The target is a diacylglycerol/lipid kinase family protein from Weissella confusa.

Target sequence, possibly one domain of the protein: MAKKMHYTFFVNPAARSGKSMVVWGEVEQFLKSTGVAFDSRLSTAPGELRKWAYQYAKYEDSADRQLVVVGGDGSLNEVINGLLLIQKEVSHWLIFQRDQETILHVLTVSQGRL

Starting nanobody, numbered sequentially along the chain: QVQLQESGGGLVQAGGSLRLSCAASGTTFNIFYTGWYRQAPGKERELVASIISSGTTDYADSVKGRFTISRDNAKNTVYLQMNSLKPEDTAVYYCAVLRISFSGGILAKSYWGQGTQVTVSS

Modelled complex:
């Protein structure tokens, strides 16, 4: 049986000279068309991704959720910084390479249940 | 399997300098991210500095201008140069790395060091 997943997207719309917003638009349209459960947060200031990642790792993560980062290397770095503030032994995450540039990242946070 | 060896901690007077090292051994290729974190007694762990494979760095506001993170790929070692140390910098400092595998998909795994004590006296 396929597990029903909920995807949380952290999006930096300014990343990659605005390309992250274009990619997000395409991804969002696809998600809506398939009925996949998701939510999204679009950053407006430096440091927001790190704060959201910390909150996500501490309060929101579960076996049925996946975190996806839409942005560049700096956006991914912020998210990792926030996730690792939570002291867990093992973290698993996925990176999807969408184009020639890696601007869509998929992270799965494990809270030690795996 | 990545093993991390932290070194360079110790006791230093305010205004002094220390350099922490995080040496990685074992399966060390594709280490994507290295971060330094610290935790003082009775406080939550906090990010100090991080560096990813592209060279992009990040720093906590409280250490900007005083601390510098750098990487020596030949030695599989990441350094944290700490200058102008203050008593507030007293903490156990932890190194964390994230290694990415591309075999059969993309898998990332995190590894933590045991920590090294930094004590800054006034």
């Amino acid at each position: 049986m396929a597990k029903k997943m909920h995807y949380t997207f952290f999006v930096n719309p300014a990343a990659r000279s605005g390309k992250s917003m274009v990619v997000w638009g395409e991804v969002e349209q696809f998600l809506k068309s398939t009925g996949v459960a998701f939510d999204s947060r679009l950053s407006t200031a430096p440091g927001e991704l790190r704060k959201w990642a910390y909150q996500y790792a501490k309060y929101e993560d579960s076996a049925d959720r996946q975190l996806v980062v839409v942005g560049g290397d700096g956006s991914l770095n912020e998210v990792i910084n926030g996730l690792l503030l939570i002291q867990k032994e093992v973290s698993h995450w996925l990176i999807f390479q969408r184009d020639q540039e890696t601007i869509l990242h998929v992270l799965t946070v494990s809270q030690g249940r795996l | 399997q990545v093993q991390l060896q932290e070194s360079g901690g110790g006791l230093v007077q305010a205004g002094g300098s220390l350099r922490l090292s995080c040496a990685a051994s074992g399966t060390t290729f594709n280490i994507f991210y290295t971060g330094w974190y610290r935790q003082a007694p009775g406080k939550e762990r906090e990010l100090v500095a991080s560096i990813i494979s592209s060279g992009t760095t990040d720093y906590a506001d409280s250490v900007k201008g005083r601390f510098t993170i750098s990487r020596d790929n030949a030695k599989n070692t990441v350094y944290l140069q700490m200058n102008s140390l203050k008593p507030e910098d007293t903490a156990v400092y932890y190194c964390a790395v994230l290694r990415i595998s591309f075999s059969g998909g993309i898998l990332a795994k995190s590894y933590w060091g045991q920590g090294t004590q930094v004590t800054v006296s006034s």

All structures and outcomes here come from computer predictions, not from experiments.

The first round mutates the binder's Phe102 to Pro, in CDR3. The predicted interaction with the target benefits greatly, and this variant becomes the working design. Neither residue makes a steady contact with the target, so contacts do not explain the gain. Proline restricts the backbone and may favor a useful loop shape.

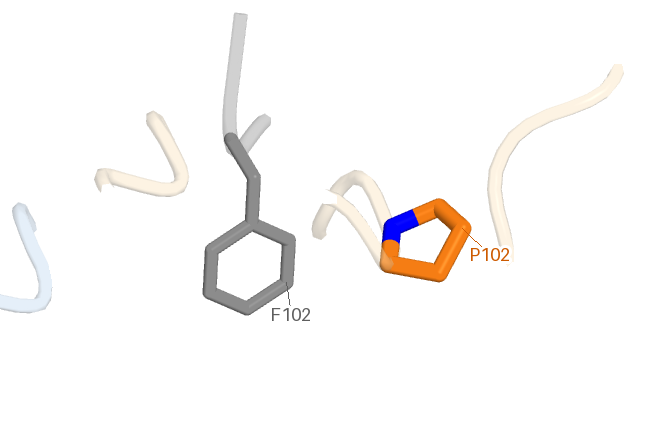
Phe102 to Pro, with the old side chain gray and the new one orange; target residues, blue in these close-ups, are too distant to appear. Here and below, any dashes link polar atoms that lie close in one sampled model; some don't hold up in repeat predictions, and the text doesn't count them.

Once Tyr33 to Leu is made in CDR1, the binder is expected to grip far more loosely than the working design. Tyr33 packs against the target's Ile80, Asn81 and Leu84 and hydrogen-bonds to Asn81. Leucine is hydrophobic but lacks the ring and hydroxyl, which probably explains why the variant finds no reliable binding position.

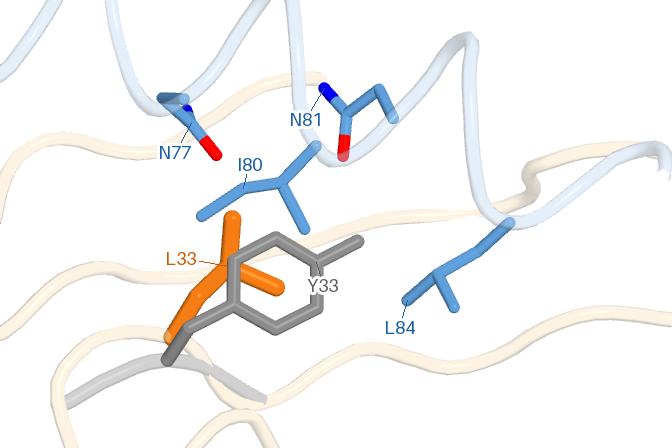
Tyr33 to Leu, overlaid on the earlier pose beside the target's Asn77, Ile80, Asn81 and Leu84.

The binder with Tyr33 to Thr and, in CDR3, Ile106 to Phe falls far behind the working design in predicted binding. Its placement on the target is uncertain. Threonine has a hydroxyl but little of tyrosine's reach, while phenylalanine adds bulk where Ile106 rests against the target's Leu94. Either could contribute.

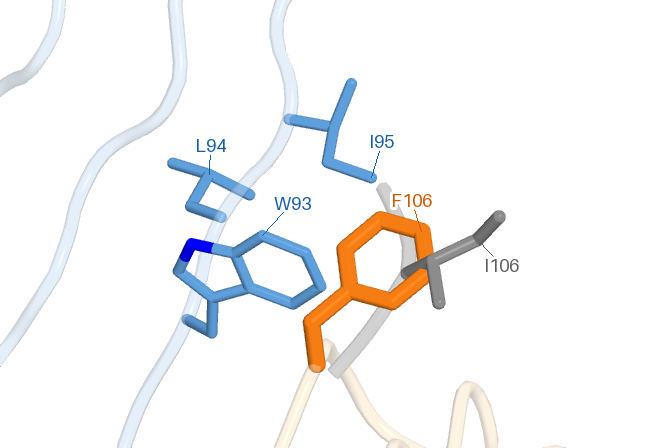
Ile106 to Phe near the target's Trp93, Leu94 and Ile95.

With Ser50 to His in CDR2 and Ser110 to Tyr in CDR3, the modelled interaction suffers badly. Ser50 hydrogen-bonds to the target's Asn77 and Asn81, whereas Ser110 only grazes Leu84 and the Lys88 to Val90 stretch. Both small residues become rings, so crowding is plausible, but there is no dependable pose to check.

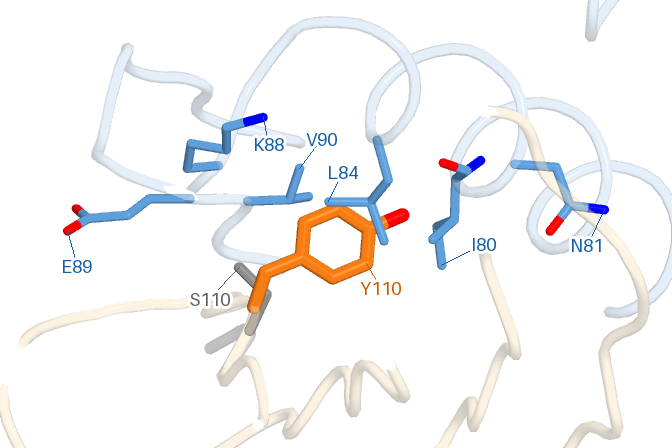
Ser110 to Tyr, overlaid on the earlier pose near the target's Leu84, Lys88, Glu89 and Val90.

After Ser50 to Val and the CDR3 mutation Lys109 to Pro, the predicted grip is much looser. No convincing complex emerges. Valine cannot make serine's side-chain hydrogen bonds to the target's asparagines. Lys109 only brushes the target's Val90, though proline could still distort the loop.

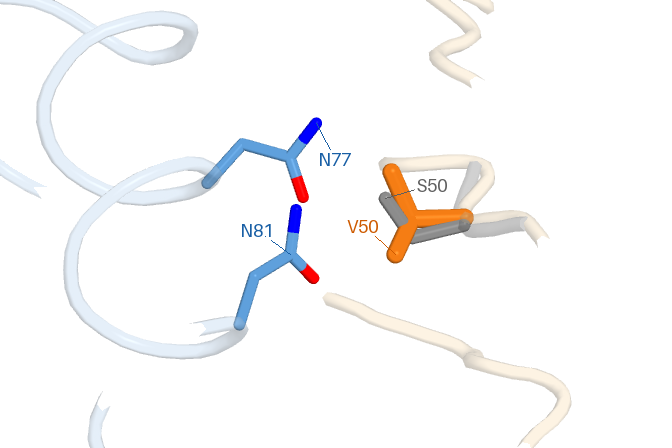
Ser50 to Val, overlaid on the earlier pose beside the target's Asn77 and Asn81.

The binder carrying Ser50 to Gly and, in CDR3, Leu107 to Phe is predicted to underperform the working design by a wide margin. Glycine removes the hydroxyl at position 50, and phenylalanine replaces a leucine that lies against the target's Trp93. Aromatic rings can pair well, but this variant has no trustworthy pose in which to see that.

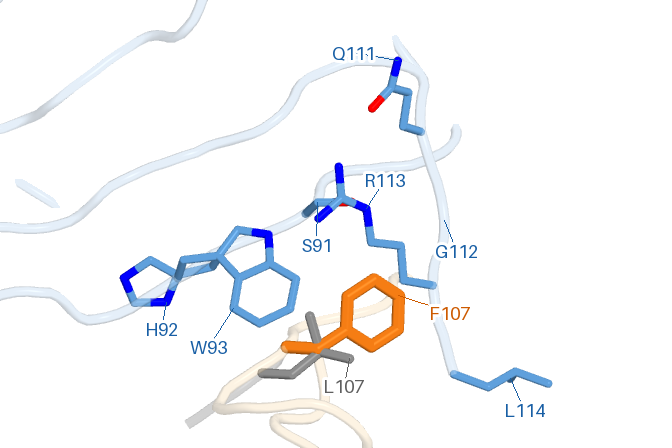
Leu107 to Phe near the target's Ser91, His92 and Trp93.

Ser50 to Gly is next made alone, and the computed interaction suffers severely. Again the binder cannot be placed with confidence, so this mutation is enough to cause a large loss. Glycine cannot crowd anything, which suggests that the hydrogen bonds to the target's Asn77 and Asn81 matter, although added backbone flexibility may also contribute.

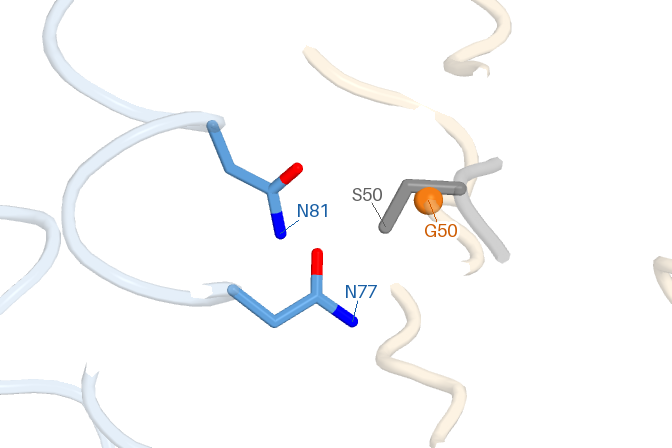
Ser50 to Gly beside the target's Asn77 and Asn81.

Once Phe32 to Ile and Tyr33 to Lys are made in CDR1, the binder is expected to hold on far more weakly. Its position becomes unclear. Phe32 packs against the target's Leu76, and Tyr33 covers Ile80 and Leu84. Removing both rings and bringing a charge to this hydrophobic surface is probably a poor match.

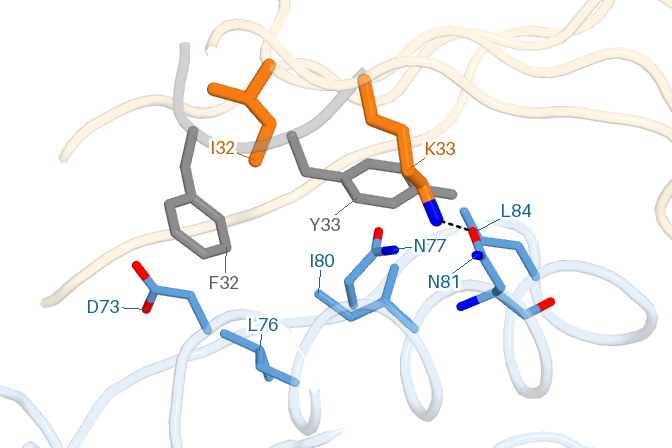
Phe32 to Ile and Tyr33 to Lys near the target's Leu76, Ile80, Asn81 and Leu84.

The binder with Ile52 to Glu and Ser54 to Trp, both in CDR2, trails the working design badly in predicted binding. Ile52 sits against the target's Asp73 and Asn77, and Ser54 lightly touches Asp73. Glutamate could repel that aspartate and tryptophan may not fit, but without a credible pose neither idea can be confirmed.

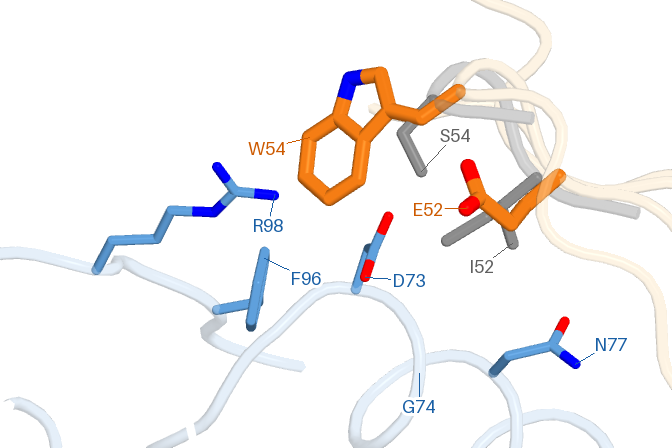
Ile52 to Glu and Ser54 to Trp near the target's Asp73, Gly74 and Asn77.

With Leu107 to Thr, the predicted interaction is essentially unaffected, and the working design keeps its leucine. Packing against the target's Trp93 gives way to glancing contact with Ser91, His92 and Trp93. Since a smaller, more polar residue does about as well, that packing probably contributes little.

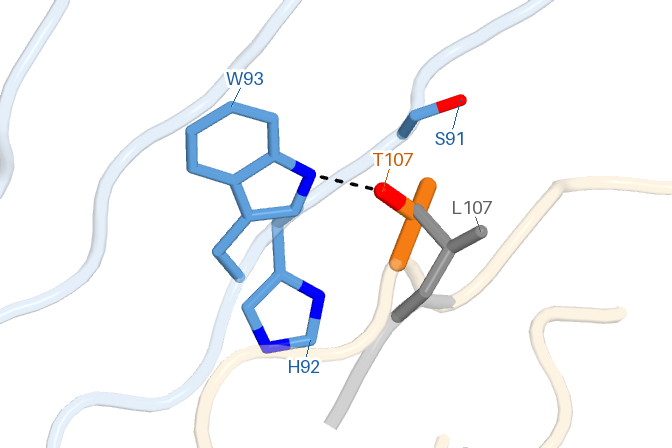
Leu107 to Thr beside the target's Ser91, His92 and Trp93.

After Tyr33 to Thr and Lys109 to Leu, the modelled grip is far looser, and no reliable pose remains. Lys109 has only a faint contact with the target's Val90 to lose. Tyr33 has its packing and its hydrogen bond to Asn81, making it the likelier cause, although the mutations are not separated here.

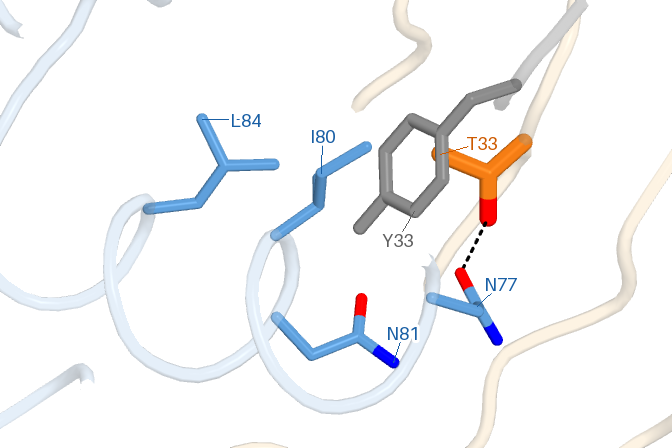
Tyr33 to Thr near the target's Asn77, Ile80, Asn81 and Leu84.

The binder with Ile52 to Leu and, in CDR3, Ala108 to Gln is predicted to outbind the working design, and replaces it. Leu52 still packs on the target's Asp73 and Asn77, and the binder's Thr56 now also meets Asp73. Gln108, like the alanine, only skims the target loop around Val90 and Ser91. Leucine's different branching may help CDR2 settle, but the credit belongs to the pair.

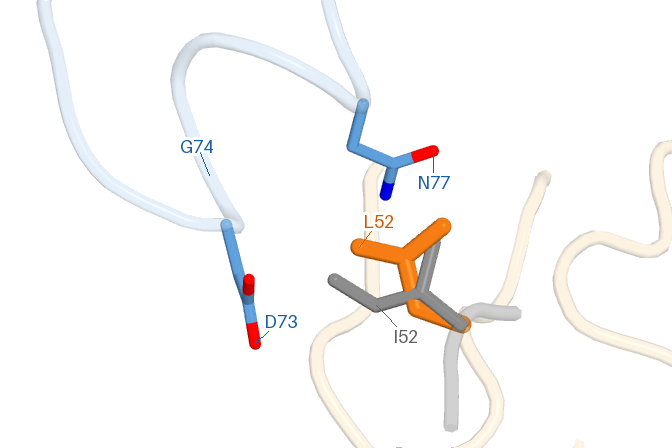
Ile52 to Leu beside the target's Asp73, Gly74 and Asn77.

With Leu52 to Phe and the CDR3 mutation Gly105 to Ala, the computed interaction suffers greatly. Phe52 keeps the target's Asp73 and Asn77 and reaches Ile80. Position 105 trades light contact with His92 and Leu94 for a main-chain hydrogen bond with Phe96, and the binder's Leu107 and Trp112 gain packing on Ile80 and Lys88, respectively. However, the binder's Tyr37 loses its hydrogen bond to the target's Asn81 backbone, and its Ser54 and Thr56 lose their hydrogen bond and packing with Asp73. The extra bulk may shift the binder, gaining contacts at the expense of more valuable ones.

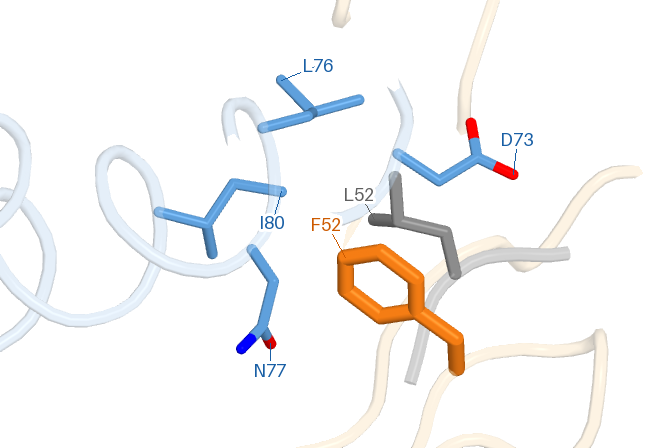
Leu52 to Phe among the target's Asp73, Leu76, Asn77 and Ile80.

Once Ser50 to Ile and Ser54 to Tyr are made, the binder is expected to grip much more loosely. It has no well-defined pose. In the working design, Ser50 hydrogen-bonds to the target's Asn77 and Asn81, and Ser54 to Asp73. Isoleucine has no hydroxyl and tyrosine holds its own much farther out, so these short-range bonds are probably lost.

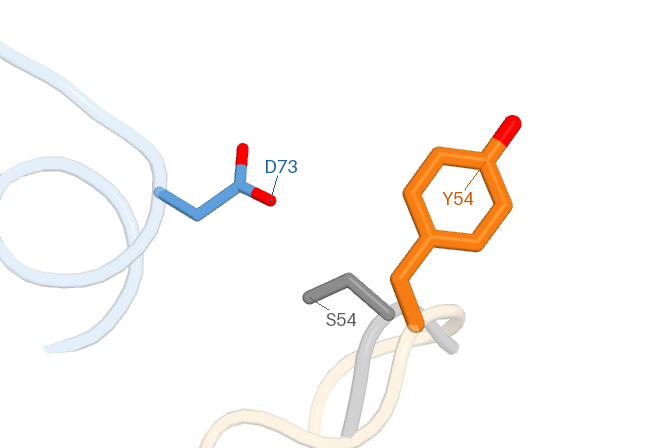
Ser54 to Tyr, overlaid on the earlier pose beside the target's Asp73.

The binder with Thr56 to Ser in CDR2 and Leu107 to Arg outperforms the working design in predicted binding, and both mutations are carried forward. Ser56 keeps the packing on the target's Asp73 and adds a hydrogen bond from its own backbone to Asn77. Position 107 stays peripheral, now brushing Val90 and Trp93 instead of Val90 through His92. Losing a methyl group may let CDR2 sit closer, though arginine's share of the gain is unknown.

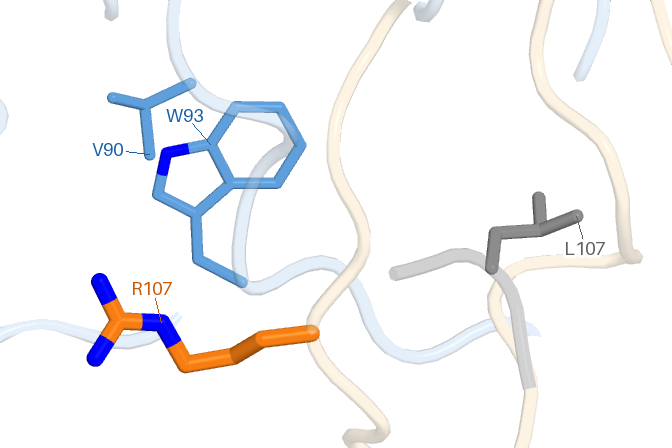
Leu107 to Arg near the target's Val90 and Trp93, with the old binder overlaid on the new pose.

With Phe32 to Lys and Tyr33 to Glu, the predicted interaction deteriorates sharply. The binder adopts a different pose, giving up these residues' contacts with the target's Leu76, Ile80, Asn81 and Leu84. The binder's Lys32 has no steady partner, while its Glu33 forms a salt bridge with the target's own Lys32. That bridge apparently cannot replace the aromatic packing.

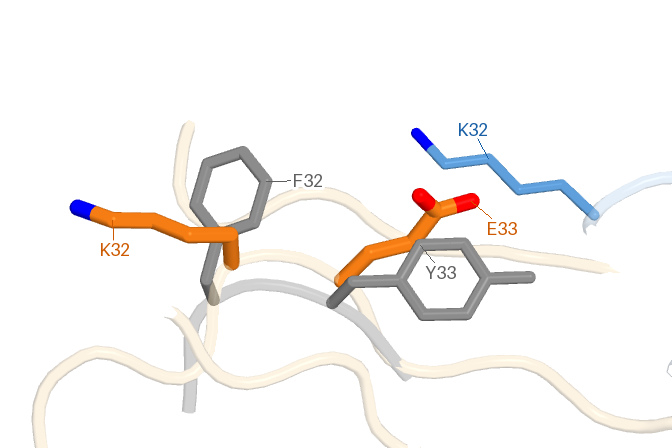
Phe32 to Lys and Tyr33 to Glu near the target's Lys32, with the old binder overlaid on the new pose.

After Gln108 to Ser, the modelled grip is looser than the working design's. By this stage, the backbone of Gln108 hydrogen-bonds to both the backbone and side chain of the target's Ser91. Serine only grazes Val90, Ser91 and His92, and a hydrogen bond gained between the binder's Glu44 and the target's Tyr54 does not compensate. Because the lost bonds belong to the backbone, glutamine probably helps indirectly, by positioning the loop.

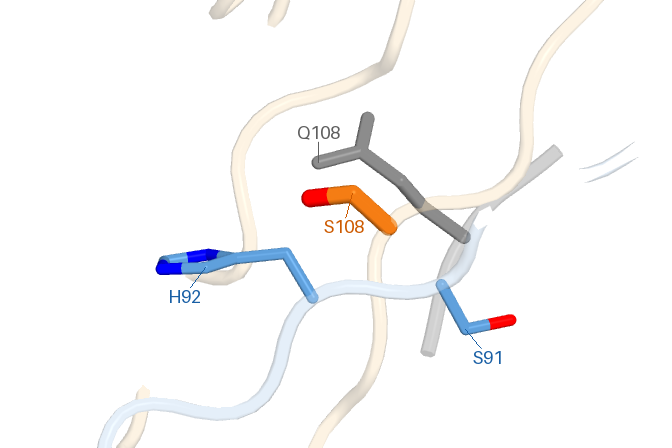
Gln108 to Ser beside the target's Ser91 and His92.

The binder with Thr57 to Pro in CDR2 and Ser103 to Asp in CDR3 is predicted to underperform the working design. Position 57 lightly touches the target's Asn77 either way, while position 103 loses faint contact with Phe96 and Gln97. These small differences do not readily explain the loss.

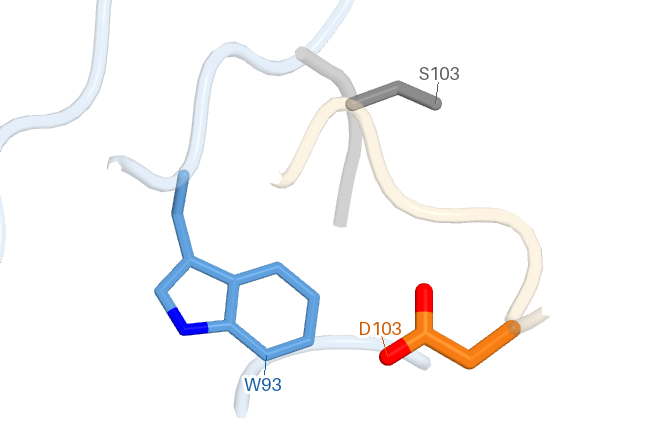
Ser103 to Asp near the target's Trp93, with the old binder overlaid on the new pose.

With Ser50 to Thr and Ser54 to Arg, the computed interaction suffers. Thr50 keeps the hydrogen bond to the target's Asn77 but not to Asn81. Arg54 replaces a hydrogen bond to Asp73 with a salt bridge, yet also approaches the target's like-charged Arg98. The binder's Phe32 gains packing on Ile80, but its Tyr37 loses the bond to Asn81's backbone, and its Ser56 loses its hold on Asp73 and Asn77. The larger side chains seem to disturb a closely fitted polar network.

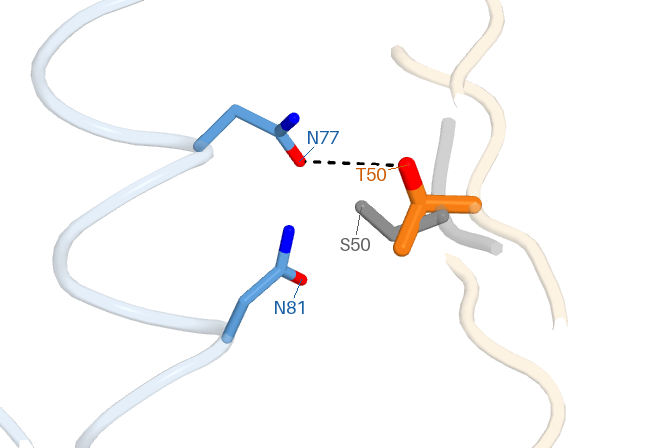
Ser50 to Thr beside the target's Asn77 and Asn81.

The best design overall carries Ile52 to Leu, Thr56 to Ser, Phe102 to Pro, Leu107 to Arg and Ala108 to Gln. It is predicted to bind far better than the starting nanobody, with a confidently modelled interface.

Final sequence: QVQLQESGGGLVQAGGSLRLSCAASGTTFNIFYTGWYRQAPGKERELVASILSSGSTDYADSVKGRFTISRDNAKNTVYLQMNSLKPEDTAVYYCAVLRISPSGGIRQKSYWGQGTQVTVSS

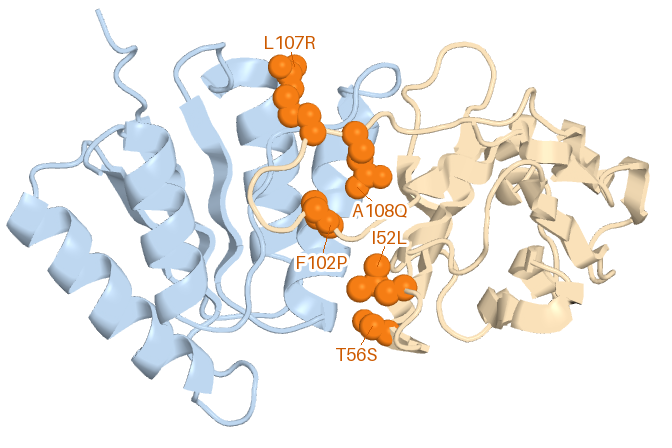
The final complex, with the target pale blue, the binder pale orange and the side chains that differ from the start as orange spheres.

The predictions favor a binder that meets both the hydrophobic and polar sides of the target's helical stretch from Asp73 to Leu85. On the hydrophobic side, they favor aromatic residues in CDR1: Phe32 against the target's Leu76, and Tyr33 against Ile80 and Leu84 with a hydrogen bond to Asn81. On the polar side, they favor compact CDR2 residues. Ser50 bridges the target's Asn77 and Asn81, Ser54 bonds to Asp73, and Leu52 and Ser56 fit against Asp73 and Asn77.

The binder's Tyr37, Leu47 and Asp58 also engage the target's Asn81, and Asp58 forms a salt bridge with the target's Arg50. Its Arg45 and Trp112 meet the target around Leu84, Leu85 and Lys88. None of these positions is mutated, so their importance is inferred from contacts alone.

In CDR3, the predictions favor proline at 102, which in the final complex packs on the target's Leu76 and Leu94, and glutamine at 108, whose backbone pairs with Ser91. Position 107 appears tolerant of polar or charged residues. The predictions argue against replacing Tyr33 or Ser50, putting charges in place of the CDR1 rings, or adding bulky side chains at 52 and 54.